The nanobody in this study covered two helical stretches of a Vibrio DUF904 domain-containing protein and part of the segment joining them, a surface of exposed hydrophobic side chains bordered by polar and charged ones. All structures and binding outcomes here were computed, and none was measured.

Target: MDMTVVNEAQKLTKLLDDLRLLESQFNSQLNKYAMDTSENDLKERQRNSVLESLTSSIASKKEEVKTQSQVVQNLIAKI

Starting nanobody: QVQLVESGGGLVQAGDSLRVSCAGSGFTFSDFFMGWFRQAPGKEREFVASISLTDITDYADSVRGRFTISRDNAESMMYLQMNSLKPEDTAVYYCAAIDIGASSSDGGGVKFYWGQGTQVTVSS

Backbone model:
């Protein structure tokens, strides 16, 4: 019982660390790209593709955090 | 409808400090990456600073250590504190709200929303 709560809390901590890393990577991509007001389709597509991959990963990780947070909350309520 | 309004720009001398603000409406502020970009005449709009959903920040190398991004999600305000200003910081500063995909029908596209900008002029 005690180890179950600890184990699930540790999983939540790792998921939060994963999320923070993904957000840091997204910030870094913003930092790398100039935003031109002209319509350069190739550069815009390349920029969007990298950011879209990160946004998909962030969305997935946010859902994992939400689910695991509920698991931990439910276990704590049983104590 | 996402709306962003910058304020606080002006004319200052090199070495001065200035704080620009961005008021947001029509979205939940904490669900967006937020950022500051700037554009000098004849140049591309360039990244200045960003703050993530969980308040992770990043800065362009040219402003790191001098500029600080922050936000107040309860008031839907974002700020850029600009210290030790240099003439090369002269630009129109734009607030950006960056929707990272949950609201896109195209399956996670990145969408930028922009304010109209505020002019910062740093005289030598």
């Amino acid at each position: 019982m005690d180890m179950t709560v600890v184990n699930e809390a540790q999983k939540l901590t790792k998921l939060l660390d994963d999320l923070r890393l993904l957000e840091s990577q997204f910030n870094s991509q913003l930092n790398k790209y100039a935003m031109d007001t002209s319509e350069n389709d190739l550069k815009e597509r390349q920029r969007n593709s990298v950011l879209e991959s990160l946004t998909s990963s962030i969305a997935s990780k946010k859902e994992e955090v939400k689910t695991q947070s509920q698991v931990v909350q439910n276990l704590i309520a049983k104590i | 409808q996402v709306q962003l309004v910058e304020s606080g720009g002006g004319l200052v001398q090199a070495g001065d400090s200035l704080r620009v603000s961005c008021a947001g409406s029509g979205f939940t502020f904490s669900d967006f990456f937020m950022g500051w970009f700037r554009q000098a005449p004849g140049k591309e709009r360039e990244f200045v600073a960003s703050i993530s959903l969980t308040d992770i920040t990043d800065y362009a190398d040219s402003v790191r250590g001098r500029f600080t991004i922050s936000r107040d999600n309860a008031e839907s305000m974002m700020y850029l504190q600009m210290n030790s200003l240099k003439p090369e910081d002269t630009a129109v500063y734009y607030c950006a709200a960056i929707d990272i995909g949950a609201s896109s029908s195209d399956g996670g596209g990145v969408k930028f929303y922009w304010g109209q900008g505020t002019q910062v002029t740093v005289s030598s």

Residues are numbered sequentially along each chain, not by an antibody scheme. Every replacement was made in the nanobody, and each design was built on and compared with the baseline, the best design up to that point.

## Design 1

Predicted affinity improved after I100V in CDR3. Valine, one carbon smaller, kept isoleucine's contacts with target F26, T55 and I58. The pose shifted: binder D31 gained a salt bridge to target K62 and binder I56 reached target R20, while binder V110 and W114 lost some packing. The smaller side chain may have let the nanobody settle differently. This became the baseline.

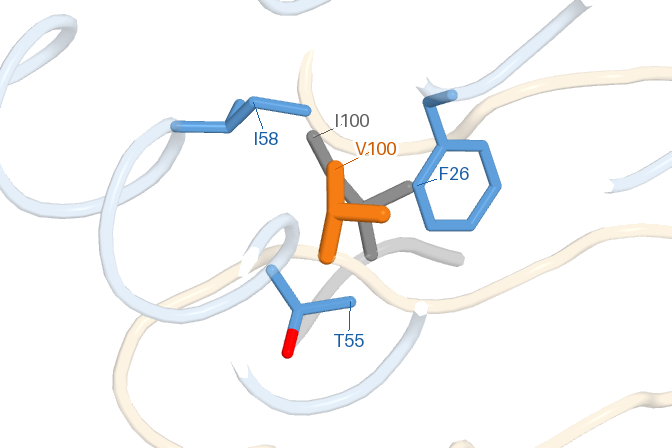
I100V beside target F26, T55 and I58, with the old side chain gray, the new one orange and target residues blue. Each close-up shows one of several predicted models, with close polar atoms joined by dashes; only those that persist from model to model count as bonds in the text.

## Design 2

Much weaker binding was computed for F33H in CDR1 with L53T and I56G in CDR2. The original residues had lain along one target helix and reached its neighbor: F33 against E23, F26, N27 and I58, L53 against E23 and K62, and I56 against R20. No reliable pose emerged for the variant, perhaps because so much nonpolar surface was removed at once.

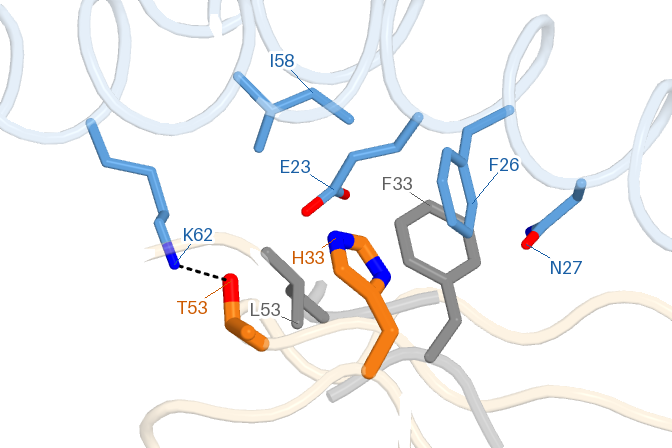
F33H and L53T with target E23, F26, N27, I58 and K62.

## Design 3

With L53F in CDR2 and V100P and G109P in CDR3, the complex was predicted to form far less readily. F53 added target I58 to leucine's contacts, but P100 kept only target F26, and P109 lost glycine's backbone hydrogen bond to target R45. The pose moved, possibly because the prolines restricted the loop's shape.

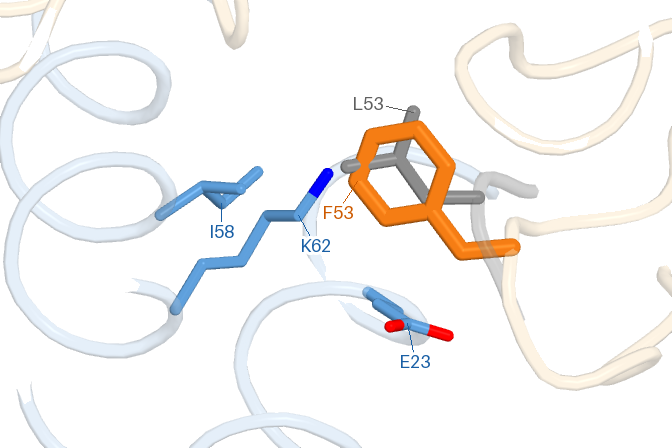
L53F with target E23, I58 and K62.

## Design 4

I56V in CDR2 with A102S in CDR3 looked like a step backward in the model. V56 retained the contacts with target R20 and N27 and added S24, while position 102 made no steady contact as either residue. Binder L53 lost its packing on target E23, but these small changes did not clearly explain the decline.

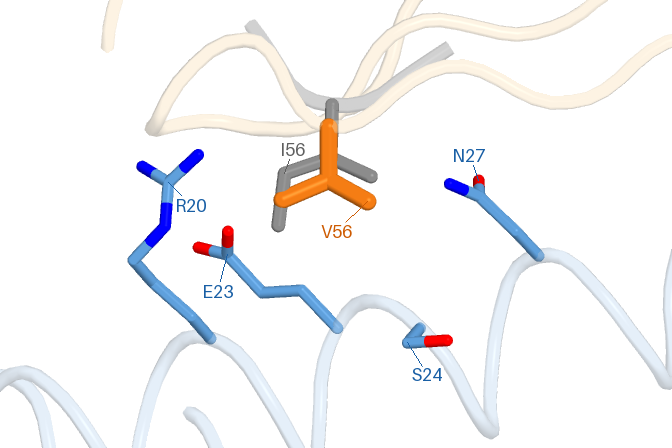
I56V with target R20, E23, S24 and N27.

## Design 5

F112T in CDR3 was predicted to be strongly unfavorable. Phenylalanine had rested against target L30, M35 and Q46, whereas threonine only grazed Q46. As the sole replacement, it suggested that this hydrophobic patch needed a large nonpolar side chain to cover it.

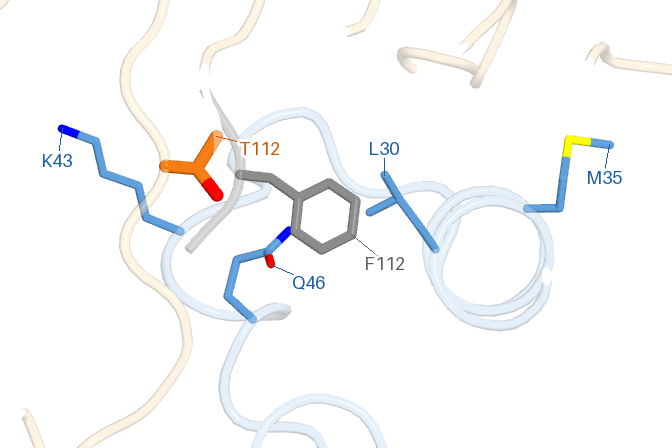
F112T with target L30, M35, K43 and Q46.

## Design 6

S30Y in CDR1, I56Q in CDR2 and G108E in CDR3 brought a large decrease in computed binding. Position 30 stayed clear of the target, and Q56 added a hydrogen bond to the backbone of target R20. E108 lost glycine's faint contact with target R45 and R47 and formed no salt bridge to either. The contacts left the size of the loss unexplained.

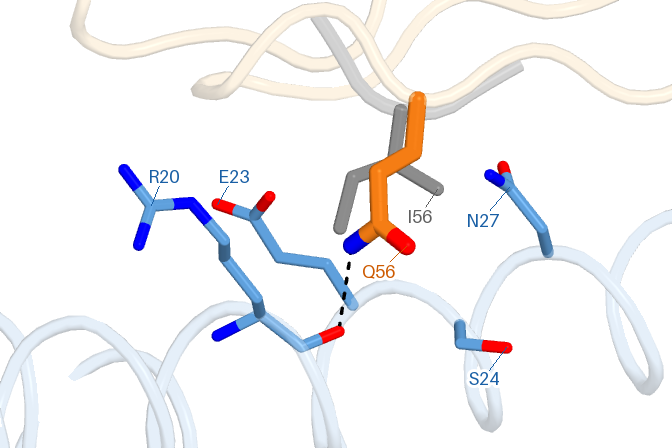
I56Q with target R20, E23, S24 and N27.

## Design 7

Predicted affinity was essentially unchanged after K111P in CDR3. Proline still packed against target R45 but gave up lysine's hydrogen bond to the backbone of target K43, and binder V100 slipped off target T55. The lysine appeared dispensable, but the baseline stayed as it was.

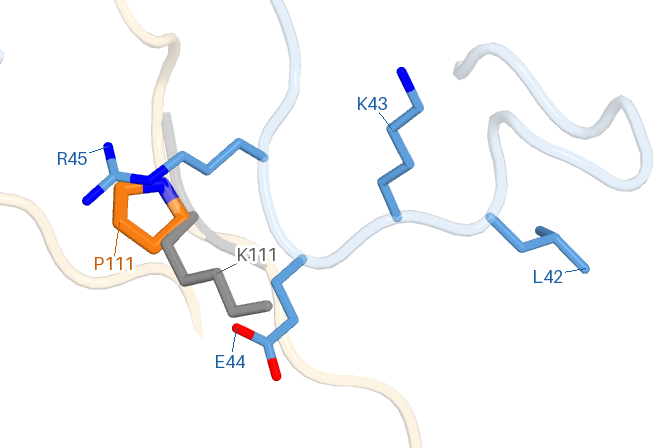
K111P with target L42, K43, E44 and R45.

## Design 8

Tighter binding was computed for I56V in CDR2 with S105T and K111P in CDR3. V56 again added target S24, T105 packed on target T55 where serine had only brushed S56, and P111 lay lightly against target K43 to R45. Binder F112 and W114 gained backbone hydrogen bonds to target E44 and L42, as in paired strands, and binder Y113 packed on target K43.

K111P alone had been neutral and I56V had appeared in a weaker design, so the gain may have come from S105T or from the combination. All three replacements entered the baseline.

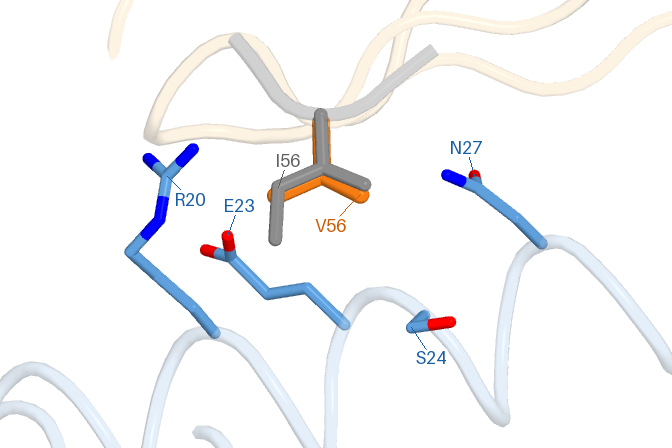
I56V with target R20, E23, S24 and N27.

## Design 9

Upon V110F and P111L in CDR3, the modelled complex formed less readily. F110 extended valine's packing on target L51 and E52 to Q46 and N48, and L111 pressed against target K43 and R45. Binder G109, however, lost its backbone hydrogen bond to target R45. The added bulk may have displaced the loop.

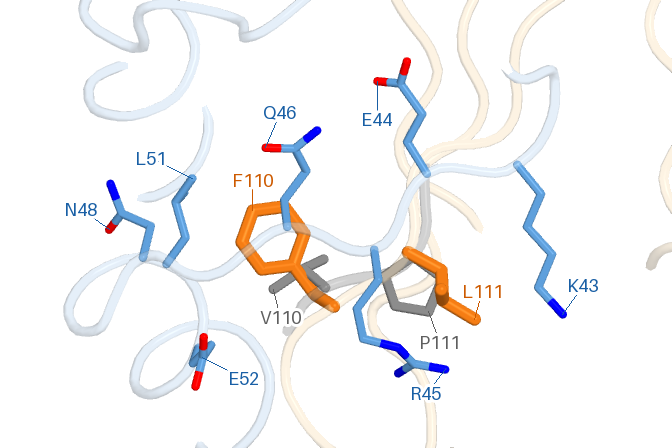
V110F and P111L with target K43 to Q46, N48, L51 and E52.

## Design 10

L53P in CDR2 with V110I in CDR3 looked like a wash in the prediction. P53 lost leucine's contact with target K62, and binder D31 lost its salt bridge to that lysine. I110 reached further than valine, adding target F26 and T55. Gains and losses may have cancelled, and neither replacement was kept.

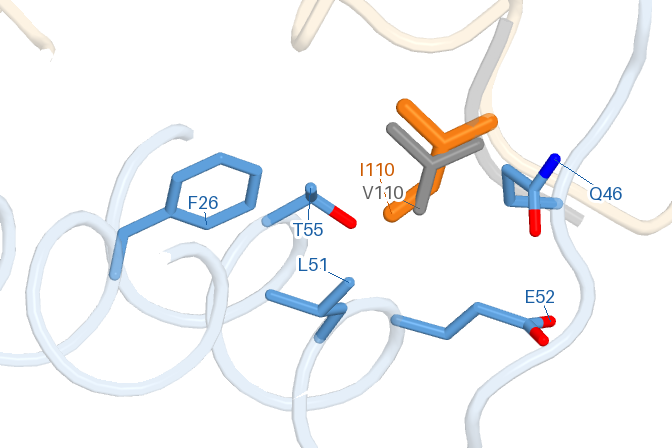
V110I with target F26, Q46, L51, E52 and T55.

## Design 11

F33L in CDR1 with I98V and V100F in CDR3 was computed to be highly unfavorable. L33 lost target E23 and I58, V98 lost target L30, and F100 gained target I58. All three still touched target F26, so hydrophobic character alone seemed insufficient here, and shape probably mattered too.

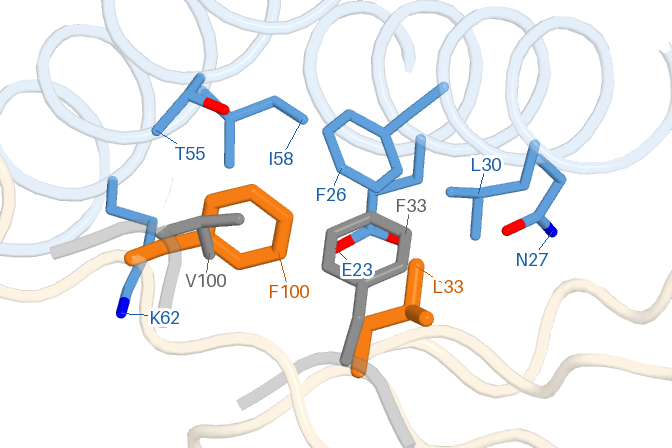
V100F and F33L with target E23, F26, N27, L30, T55, I58 and K62.

## Design 12

D55G in CDR2 and S103N in CDR3 gave an increase in predicted binding. Neither original residue had steadily touched the target; afterward, G55 just grazed target R20 and N103 remained out of contact. Binder V100 regained target I58, while binder R45 lost target T37. Glycine may have eased the CDR2 turn, though the contacts offered no clear cause. Both replacements joined the baseline.

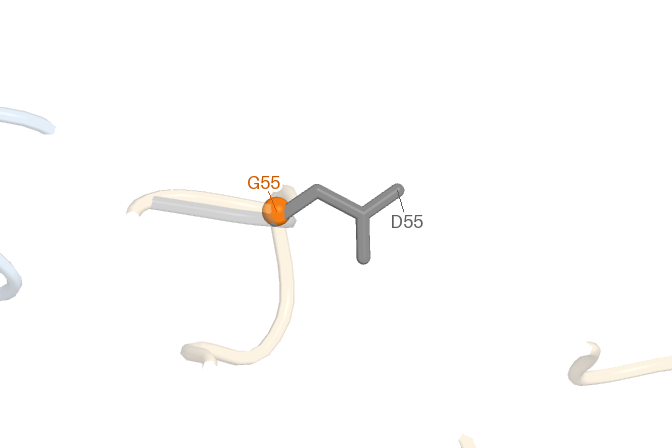
D55G, with no target residue near enough to be drawn.

## Design 13

Predicted affinity fell sharply after T54V in CDR2 and V100I in CDR3. Threonine had hydrogen-bonded to target R20 and E23. Valine, similar in shape but lacking the hydroxyl, kept only packing and a backbone bond with E23. I100 touched the same residues as V100. The missing hydroxyl was a plausible cause, although the pair also undid the replacement favored in design 1.

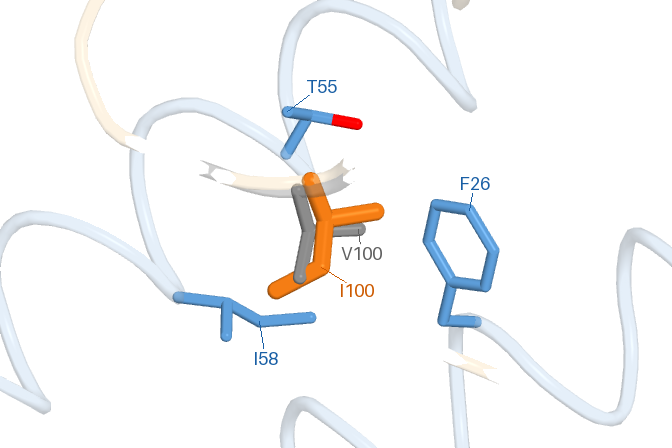
V100I with target F26, T55 and I58.

## Design 14

Far weaker binding was computed for T57H in CDR2 with G109S and F112H in CDR3. Position 57 still only skimmed target N27, and S109 traded a backbone hydrogen bond to target E52 for a bond to E44. H112 lost all of phenylalanine's steady contacts, the pose shifted, and binder V110 lost its backbone pairing with target Q46. As in design 5, a more polar residue at 112 left the hydrophobic patch uncovered.

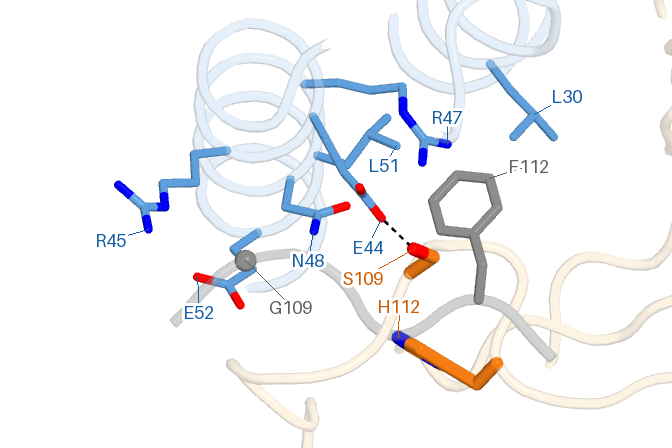
F112H and G109S with target L30, E44, R45, R47, N48, L51 and E52.

## Design 15

With V110M in CDR3, the complex was predicted to form less readily. Methionine added packing on target F26 and T55, and target R45 exchanged a hydrogen bond with the backbone of binder S104 for a salt bridge with binder D106. Isoleucine had reached the same residues in design 10 without a net penalty, so a compact, branched side chain may have suited this position better.

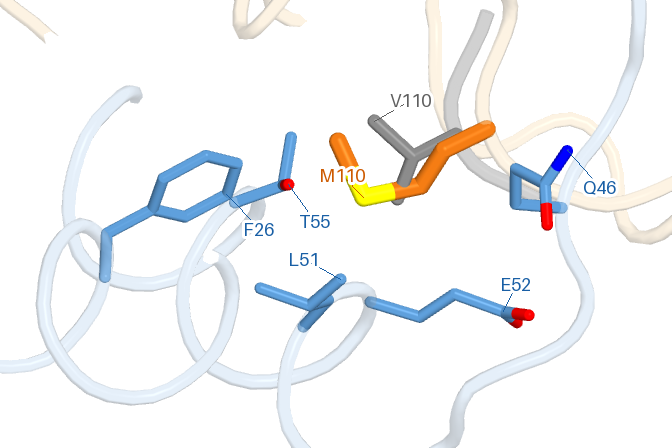
V110M with target F26, Q46, L51, E52 and T55.

## Design 16

Y113P in CDR3 looked like a large step backward in the model. Tyrosine had packed against and hydrogen-bonded to target K43, and the variant yielded no dependable pose. Proline removed that side chain and may also have distorted the strand between binder F112 and W114, both paired with the target's backbone.

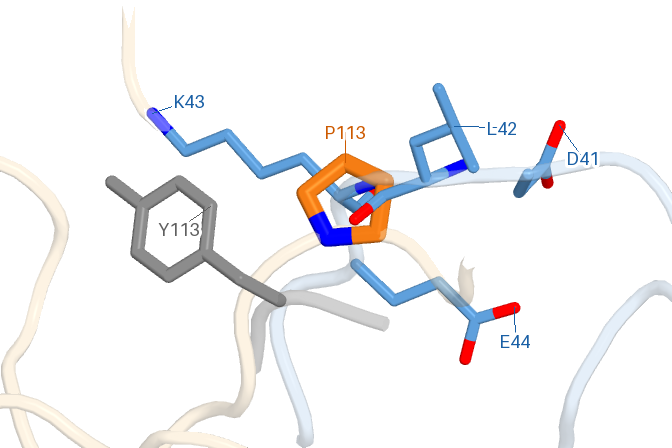
Y113P laid onto the baseline's pose, with target D41, L42, K43 and E44.

## Design 17

T54Y in CDR2 with S104L in CDR3 was strongly unfavorable in the prediction. Y54 packed on target L19 and E23 but made none of threonine's hydrogen bonds. L104 gained packing on target E52 and T55 and lost the backbone bond to target R45. Binder V100 and T105 both left T55, as though leucine had crowded them out.

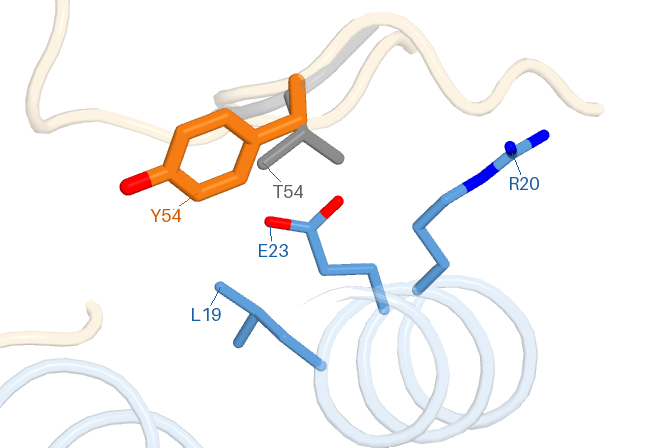
T54Y with target L19, R20 and E23.

## Design 18

D58Y and Y59T in CDR2 with Y113D in CDR3 produced a steep decrease in computed binding. Y58 lay across target N27, S28 and N31 without aspartate's hydrogen bond to N31, and T59 lost a backbone bond to the same residue. D113 made no steady contact, despite a charge complementary to target K43, and binder T54 lost target R20. The losses were too widespread to assign to one replacement.

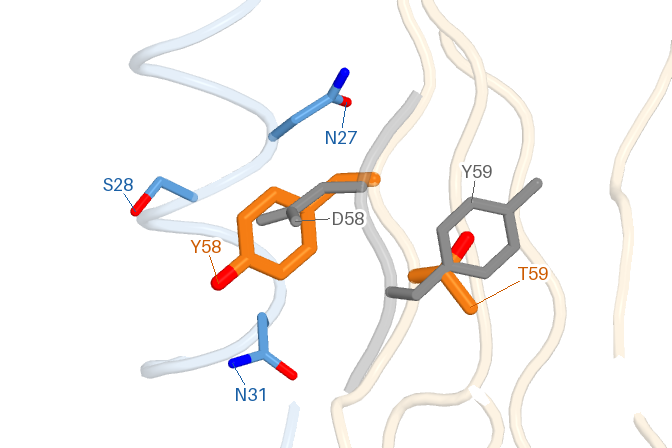
D58Y and Y59T with target N27, S28 and N31.

## Design 19

Predicted affinity was greatly reduced after V100N and G109W in CDR3. Polar N100 kept target I58 but lost F26 and T55. W109 packed on target Q46 and R47 without glycine's backbone bond to target E52, and binder S104, T105 and V110 also lost contacts. Either a poor match at the hydrophobic patch or crowding in the loop could have been responsible.

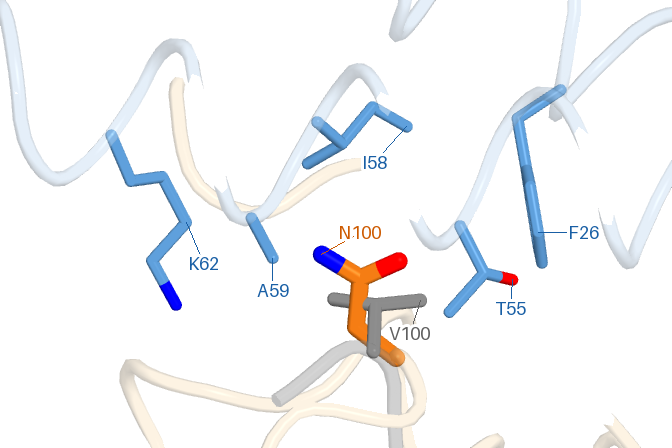
V100N with target F26, T55, I58, A59 and K62.

## What the predictions favored

The best overall was design 12, which carried D55G, I56V, I100V, S103N, S105T and K111P. It was predicted to bind far better than the starting nanobody, with a confidently modelled interface.

Final nanobody: QVQLVESGGGLVQAGDSLRVSCAGSGFTFSDFFMGWFRQAPGKEREFVASISLTGVTDYADSVRGRFTISRDNAESMMYLQMNSLKPEDTAVYYCAAIDVGANSTDGGGVPFYWGQGTQVTVSS

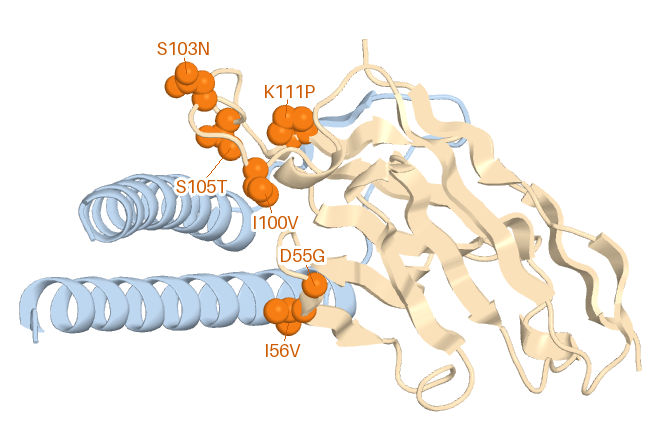
The whole final complex, with the target pale blue, the nanobody pale orange and side chains that differ from the start as orange spheres.

The predictions favored closely fitted nonpolar side chains over target F26, L30, M35, L51 and I58. In the binder, that meant phenylalanine at 33 and 112, isoleucine at 98, and compact, branched residues at 100 and 110. Single replacements supported F112, V100 and V110, while the case for F33 and I98 rested on combined changes.

Around that core, the favored designs placed small polar groups against the target's helix: binder S52 and T54 at E23, T54 also at R20, S50 at N27 and D58 at N31. They also paired the backbones of binder V110, F112 and W114 with target Q46, E44 and L42, with binder Y113 resting on target K43.

The predictions argued against polar residues at binder 100 or 112, long or bulky ones at 110, and proline at 113, although proline was tolerated at 111. Designs that replaced T54, G108 or G109 all fared much worse, though always alongside other changes. Extra contact from a larger side chain was a poor guide, as it often came with lost hydrogen bonds nearby.